# Reading the interface of a minibinder for ThiC

The target is bacterial hydroxymethylpyrimidine phosphate synthase ThiC, or a portion of it: MEVVANVQLAKKLCHGAPFYILGPLVSDVAPGYDHITSAIGGALAASAGADFLCYVTPAEHLRLPTLDDVREGIVAVKIAAHAGDIAKGIPGAAEWDKRMSQARQDLDWEKMFCLALDREKPERYRKESAPEHQDSCTMCGEMCSMRLMNRIMDK

The starting binder has 87 residues: DPPVTVEDFEELDLDTSPEEVVRLAERFVEQRPTFDEIVETVARLHEALQAADDEQEELADAIDQAIHQIASYQDHTPVVFVVPVHQ

This is the structural model for those sequences.
Amino acid sequence: MEVVANVQLAKKLCHGAPFYILGPLVSDVAPGYDHITSAIGGALAASAGADFLCYVTPAEHLRLPTLDDVREGIVAVKIAAHAGDIAKGIPGAAEWDKRMSQARQDLDWEKMFCLALDREKPERYRKESAPEHQDSCTMCGEMCSMRLMNRIMDK
Amino acid sequence: DPPVTVEDFEELDLDTSPEEVVRLAERFVEQRPTFDEIVETVARLHEALQAADDEQEELADAIDQAIHQIASYQDHTPVVFVVPVHQ
């Protein structure tokens, strides 16, 4: 019963306490963006030591979420969670950031996509903006399938 | 022990026990689902929640808990999330 009580408390805090103060001001002027409001409040709560974050989609209180709405909501809460992991000094989080920073500096698109929380959106955006796939992959064809083998859990 | 699939969540109905929903979500996260599998499953659970809401409170609560548990899944421990909960 402890798990249920803790889960109920976290839900009330997400709907009533920590996000309520930020939520009404942002929710009042930006319906369709509650996932952003929740992520802002979640990152603040996580930096202050909270371990519980609410999942909220852009469709919150407006419609049944589509697949894209769900994707955006999950990414938003995971961004907040990542900020919390960094603030708490979780070693995997810092390593992930370092690898992503390096990939961005190198303009290594495939590595950026492999490291991303969600590769679908940035990969689609990149394909929409430029037809460079034929040249950008000449050297790294095999490497594009690389899992970034230092993955936390593989093998 | 067959893998849990999106169809298992699509087949939830008002006669499904809350305990079965919880166990299904636990088995699903134990499979270490990919991000795309998580998104698809959560979308189907939203549909099940809408159908159960106002019809069977305990079932709706279990589905909402499953949504948050699955949406919160991360591949590594310790994670920032435990299980967010809807009351």

The site centers on a target helix bearing hydrophobic Leu67, Val70 and Ile74, with Tyr55 nearby and charged Arg71 and Lys78 alongside. The binder's third and fourth helices cover this patch, while its tail reaches target Asp51, Ala81 and Asp85. All structures and binding outcomes here are computed, not measured.

## 1. Val39→Glu

Binder Val39, in helix 3, rests against target Leu67, Val70 and Arg71. Does binding get worse or better with Val39→Glu?

Far worse, by prediction. No reliable pose emerges, probably because burying a carboxylate among hydrophobic side chains is costly. Valine stays.

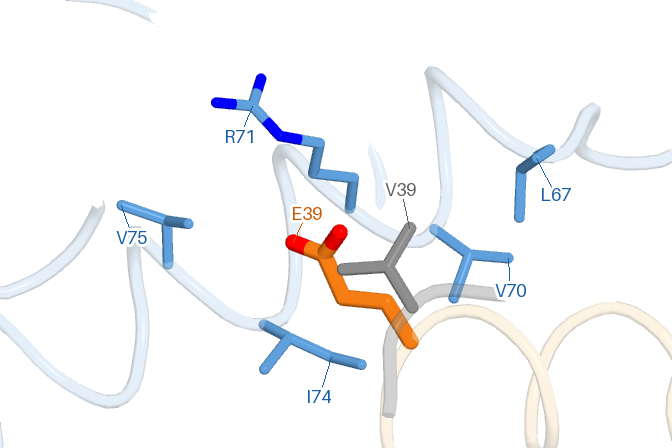
Val39→Glu near target Leu67, Val70 and Arg71, with the old side chain gray, the new orange and the target blue. Throughout, dashed lines are the polar contacts of just the one model drawn; some don't hold up in repeat predictions, and the text doesn't count them.

## 2. His68→Asn/Phe81→Trp

Binder His68, in helix 4, touches target Tyr55, and tail residue Phe81 touches target Ala81. Is His68→Asn/Phe81→Trp likely to make the binder stickier?

No, it is predicted to be less sticky and is dropped. Asparagine only grazes the tyrosine and tryptophan finds no lasting partner, although binder Val82 gains target Leu53. Either loss could be responsible.

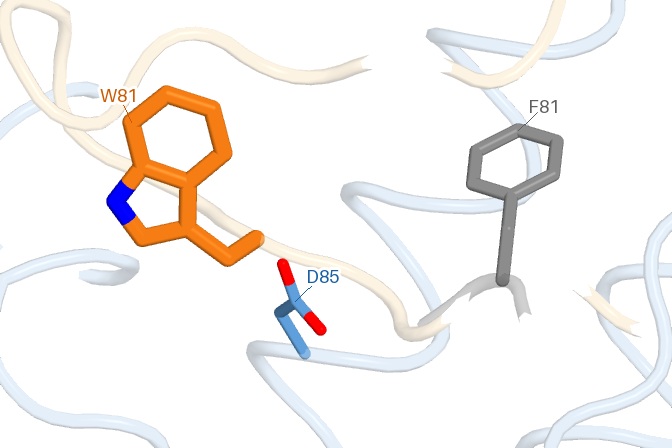
Phe81→Trp and target Asp85, with the old binder laid onto the new pose.

## 3. Val80→Ile/Val82→Ile

In the binder's tail, Val80 lies against target Ala81 and Asp85, and Val82 shares a backbone hydrogen bond with target Asp51. What is the expected effect of Val80→Ile/Val82→Ile?

Neutral. The binder shifts and neither isoleucine holds a contact, suggesting that these tail contacts contribute little in this pose. Both valines stay.

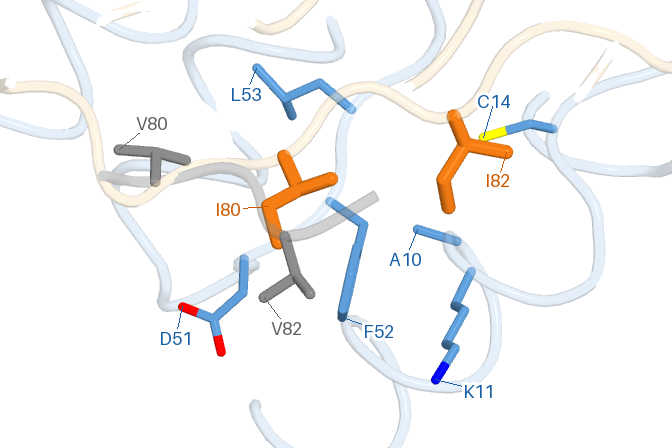
Val80→Ile/Val82→Ile and target Asp51, Phe52 and Leu53, with the old binder laid onto the new pose.

## 4. Val80→Ile

Binder Val80 again starts against target Ala81 and Asp85. How should Val80→Ile alone compare with the best design so far?

Predicted binding is comparable. The pose moves, isoleucine just brushes target Asp85, and binder Phe35 loses target Lys78. The extra carbon seems to offer nothing and is not kept.

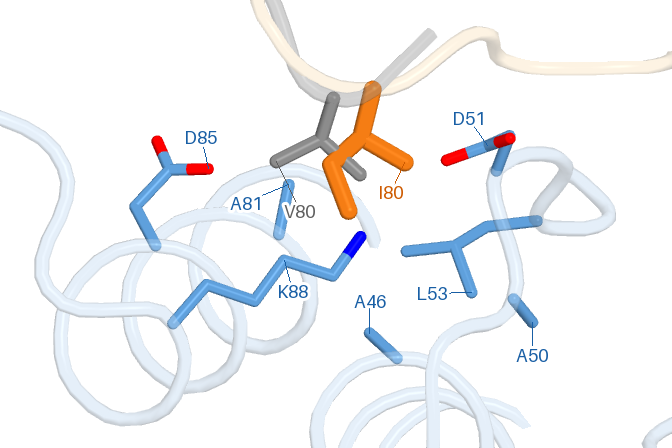
Val80→Ile with target Leu53, Ala81 and Asp85.

## 5. Ile67→Arg

Binder Ile67, in helix 4, leans on target Tyr55. Can you tell whether binding to the target gets worse or better with the Ile67→Arg variant?

Much worse, in the model. Arginine scarcely reaches the tyrosine, and the binder shifts, bringing its Glu47 against target Leu64. A long, charged side chain is probably a poor substitute for compact hydrophobic packing. Isoleucine stays.

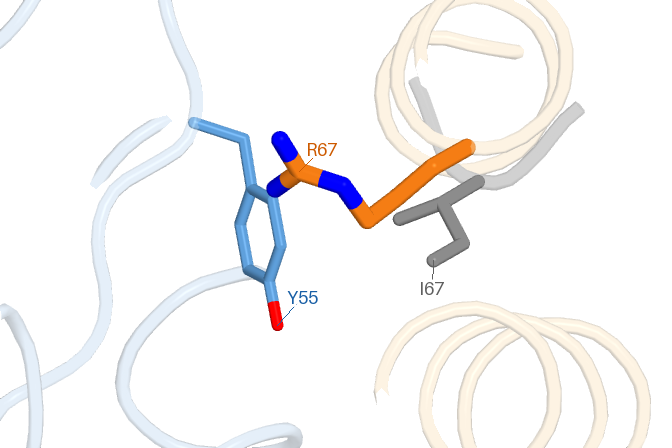
Ile67→Arg beside target Tyr55.

## 6. Val85→Ile

Near the binder's end, Val85 grazes target Lys11. Is Val85→Ile likely to make it stickier?

No, predicted binding is about unchanged. The pose shifts and isoleucine meets target Cys14 and Cys54, but these contacts bring no evident benefit. The starting design remains the best so far.

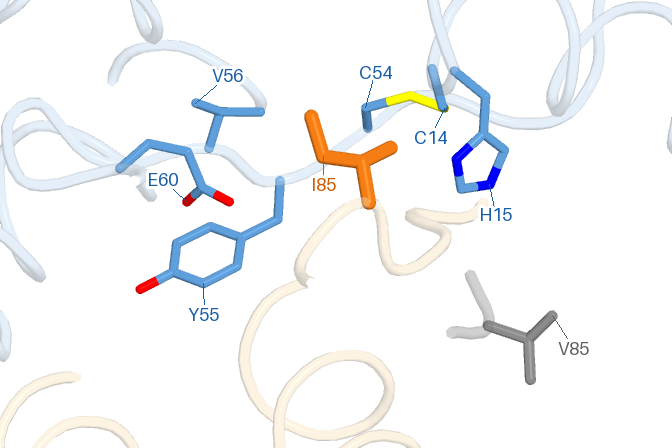
Val85→Ile near target Cys14 and Cys54, with the old binder laid onto the new pose.

## 7. Ala43→Tyr/Ala71→Val/Pro78→Lys

In the binder's helices, Ala43 skims target Leu67 and Val70, while Ala71 contacts target Tyr55 and Ile74. Its strand residue Pro78 brushes target Ile90. What is the expected effect of Ala43→Tyr/Ala71→Val/Pro78→Lys?

Positive, and all three edits are carried forward. In a shifted pose, tyrosine covers target Thr66, Leu67 and Val70. Valine touches target Ile74, and its backbone hydrogen-bonds to target Lys78, which also gains a salt bridge with binder Asp75.

The new lysine pairs its backbone with target Asp51 and Leu53. Proline lacks a backbone amide hydrogen, so replacing it may enable strand pairing, while tyrosine may fill space that alanine leaves empty. No single edit can be credited.

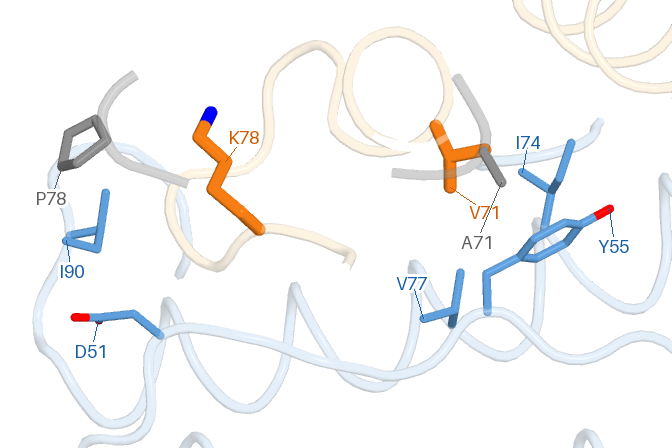
Ala71→Val/Pro78→Lys with target Asp51, Tyr55, Ile74 and Ile90.

## 8. Gln50→His/His68→Ser

Binder Gln50, in helix 3, touches target Leu64, while binder His68 now has no consistent partner. How should Gln50→His/His68→Ser compare with the best design so far?

Predicted binding improves, and both edits stay. Histidine retains target Leu64, and serine grazes target Val7. Elsewhere, binder Asp64 forms a salt bridge with target Lys11, and binder Val80 touches that lysine and pairs backbones with target Tyr55. The benefit may therefore be indirect.

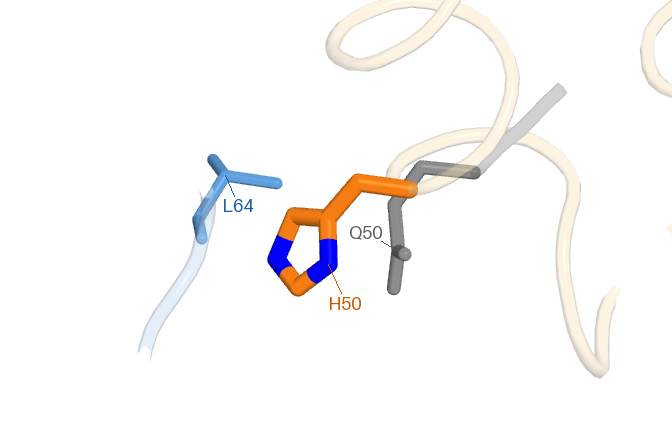
Gln50→His beside target Leu64.

## 9. Pro33→Met/Ile38→Trp/Ile67→Tyr

Binder Pro33, in a loop, and Ile38, in helix 3, lightly touch target Met146; the latter also skims target Ile74. Binder Ile67 rests on target Tyr55. Does binding get worse or better with Pro33→Met/Ile38→Trp/Ile67→Tyr?

Far worse, by prediction, with no dependable pose. The large rings may crowd the helices, though losing proline could also matter. The variant is dropped.

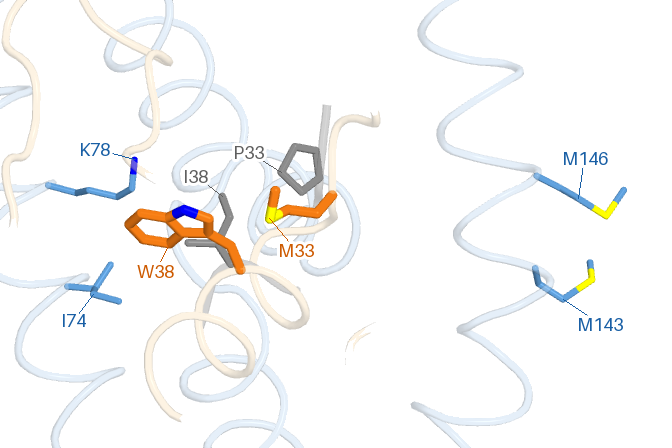
Pro33→Met/Ile38→Trp with target Ile74, Lys78 and Met146.

## 10. Phe35→Arg/Val71→Glu

Binder Phe35, in helix 3, sits against target Ile74, Val75, Leu117 and Asp118. Binder Val71 now touches target Tyr55 and Ile74, its backbone bonded to target Lys78. Is Phe35→Arg/Val71→Glu likely to make the binder stickier?

No, it is predicted to be far less sticky and is discarded. The model finds no trustworthy pose. Both edits put charge into largely hydrophobic surroundings, a plausible cause, but their effects cannot be separated.

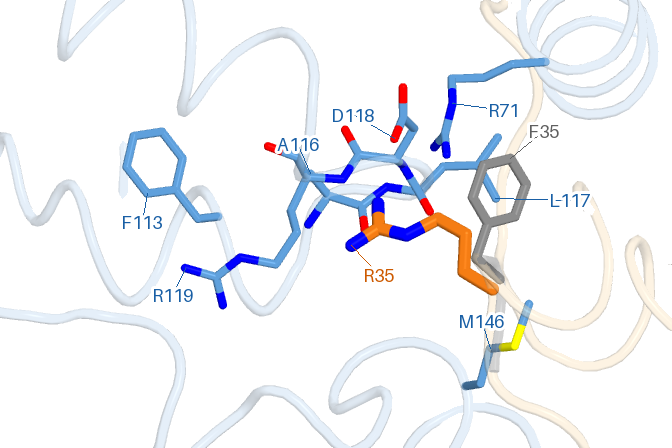
Phe35→Arg near target Arg71, Leu117 and Asp118, with the variant laid onto the earlier pose.

## 11. Val79→Ile

Binder Val79, in the strand, contacts target Tyr55 and Val77. What is the expected effect of Val79→Ile?

Positive, and the edit is kept. Isoleucine holds both partners and adds target Ala81, although binder Val71 loses target Tyr55. The extra carbon probably fills hydrophobic space while preserving the branched shape that suits a strand.

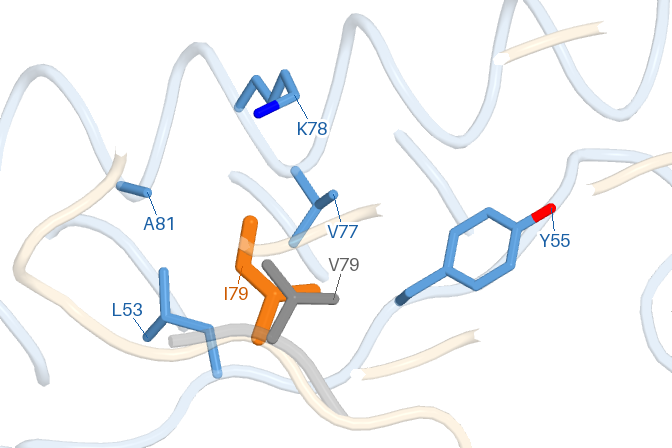
Val79→Ile among target Tyr55, Val77 and Ala81.

## 12. Thr34→Met/Thr77→Phe/Val80→Met

In the binder's loops, Thr34 grazes target Met146, while Thr77 touches target Leu53 and Ala81 and hydrogen-bonds to target Asp85 and Lys88. Binder Val80 contacts target Ala10 and Phe52 and pairs backbones with target Leu53 and Tyr55. How should Thr34→Met/Thr77→Phe/Val80→Met compare with the best design so far?

Predicted binding is greatly impaired, so none is kept. The pose shifts, all three new residues lack steady partners, and binder Asp64 loses its salt bridge. Phenylalanine lacks threonine's hydroxyl and methionine lacks valine's branching, so either might unseat the strand.

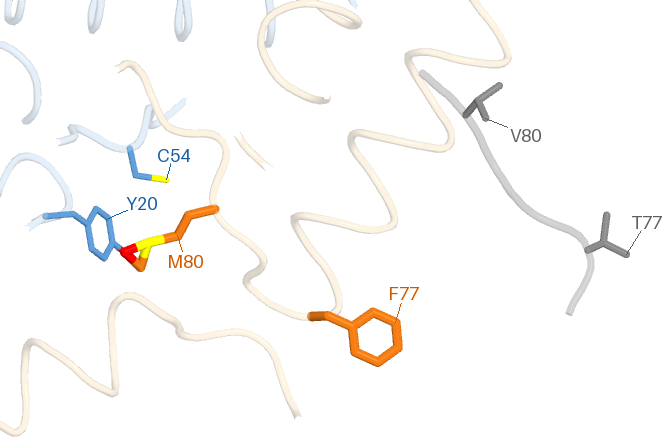
Thr77→Phe/Val80→Met and target Tyr20 and Cys54, with the old binder laid onto the new pose.

## 13. Glu26→Ile/Tyr73→Gln

Binder Glu26, in helix 2, has no regular target partner. Binder Tyr73, in a loop, touches target Met146 and hydrogen-bonds to target Asn150 and, through the backbone, target Lys78. Can you tell whether binding gets worse or better with the Glu26→Ile/Tyr73→Gln variant?

Neither, by prediction, and the edits are left behind. Isoleucine stays unengaged and glutamine only brushes target Lys78 and Met146, suggesting that the tyrosine's contacts are dispensable.

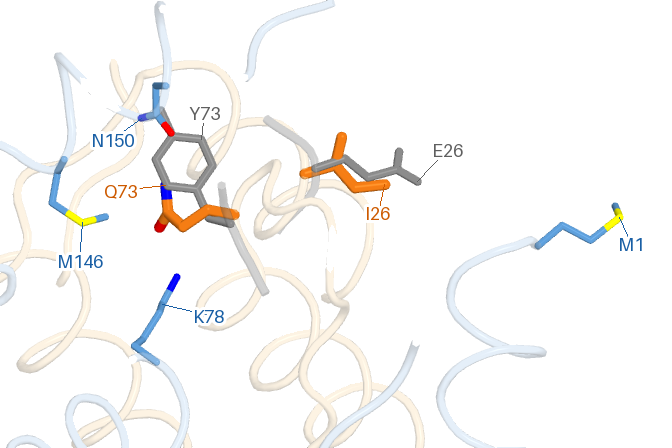
Glu26→Ile/Tyr73→Gln with target Lys78, Met146 and Asn150.

## 14. Val71→Tyr

Binder Val71 rests on target Ile74, its backbone bonded to target Lys78. Is Val71→Tyr likely to make the binder stickier?

No, it is modelled as much less sticky. Tyrosine keeps both contacts and adds target Tyr55, but binder Val42 loses that same residue, and binder His46 loses target Pro65 and Val70. The ring probably displaces helix 3's packing. Valine stays.

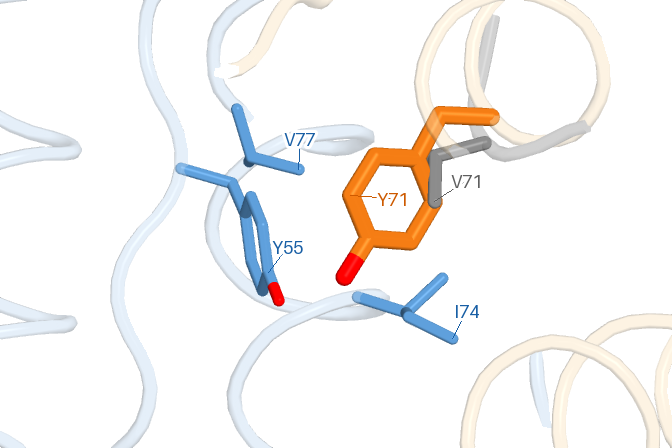
Val71→Tyr among target Tyr55, Ile74 and Val77.

## 15. Phe35→Leu/Val80→Ile/Val83→Pro

Binder Phe35 touches target Ile74, Val75, Leu117 and Asp118. Binder Val80, in the paired strand, touches target Ala10 and Phe52, and binder Val83's backbone bonds to target His15. What is the expected effect of Phe35→Leu/Val80→Ile/Val83→Pro?

Neutral, so none is adopted. Leucine retains only target Asp118 and proline loses the hydrogen bond, but isoleucine preserves valine's packing and pairing. The intact strand may help the interface tolerate those losses.

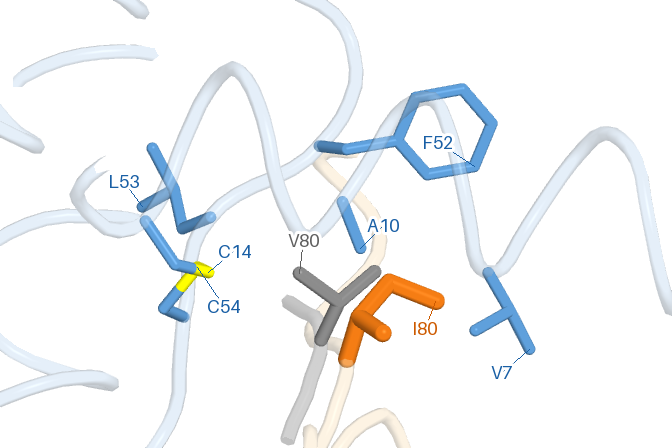
Val80→Ile near target Ala10, Phe52 and Leu53.

## 16. Val80→Ile

Binder Val80 still touches target Ala10 and Phe52 and pairs with target Leu53 and Tyr55, a different setting from variant 4. How should Val80→Ile alone compare with the best design so far?

Predicted binding is comparable, and valine stays. Isoleucine loses target Ala10 but keeps the other partners, while contacts around binder Thr77 rearrange. Either branched side chain appears to support the pairing.

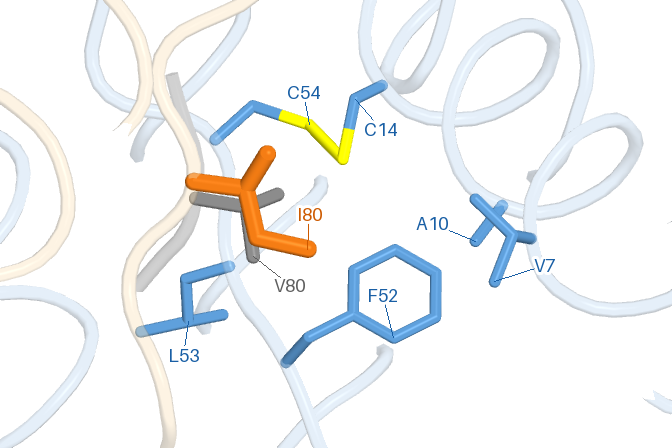
Val80→Ile with target Val7, Ala10 and Phe52.

## 17. Arg32→Met/Asp75→Tyr/Pro84→Lys

In the binder's loops, Arg32 touches target Asn150 and forms a salt bridge with target Asp154. Binder Asp75 bridges to target Lys78, touches target Ala81 and lies near the like charge of target Asp85. Binder Pro84 grazes target His15 and His61. Does binding get worse or better with Arg32→Met/Asp75→Tyr/Pro84→Lys?

Worse, by prediction, and the variant is dropped. Tyrosine lies against target Lys78, Ala81 and His82, while methionine and lysine find no stable partners. Losing the salt bridges may outweigh the added packing and reduced repulsion, though no edit is tested alone.

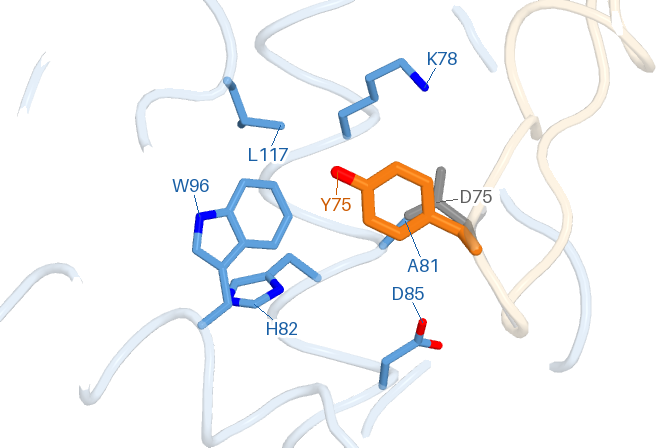
Asp75→Tyr among target Lys78, Ala81, His82 and Asp85.

## What the predictions favor

The best design overall is variant 11, predicted to bind far better than the start: DPPVTVEDFEELDLDTSPEEVVRLAERFVEQRPTFDEIVETVYRLHEALHAADDEQEELADAIDQAISQIVSYQDHTKIVFVVPVHQ

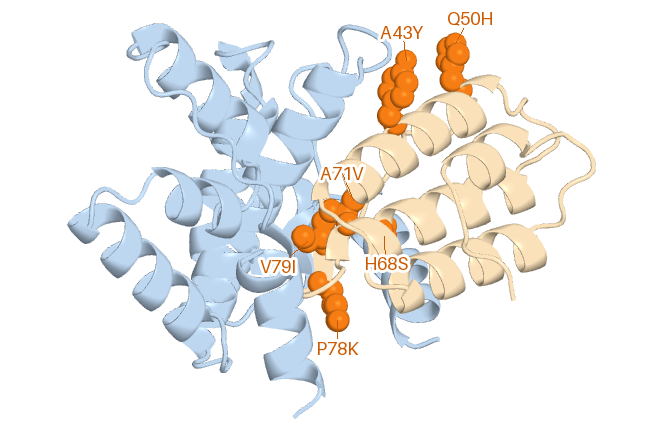
The final complex, with the target pale blue, the binder pale orange and side chains that differ from the start as orange spheres.

This design carries Ala43→Tyr/Gln50→His/His68→Ser/Ala71→Val/Pro78→Lys/Val79→Ile, of which only Val79→Ile is tested alone.

Over target Tyr55, Leu67, Val70 and Ile74, the predictions favor compact hydrophobic side chains at binder positions 39, 42, 67 and 71, flanked by the binder's Tyr43 and hydrogen-bonding His46. Binder position 35 appears to accept phenylalanine or leucine.

Along target Asp51 to Tyr55, they favor a binder strand able to pair its backbone, with lysine in place of proline at 78, isoleucine at 79, and valine or isoleucine at 80. At the edges, combined edits more tentatively support keeping binder Thr77's hydrogen bonds and the salt bridges of binder Arg32 and Asp75.

The predictions disfavor charge in the hydrophobic patch, most clearly at binder positions 39 and 67, and a bulky ring at 71, where a new contact comes at its neighbors' expense.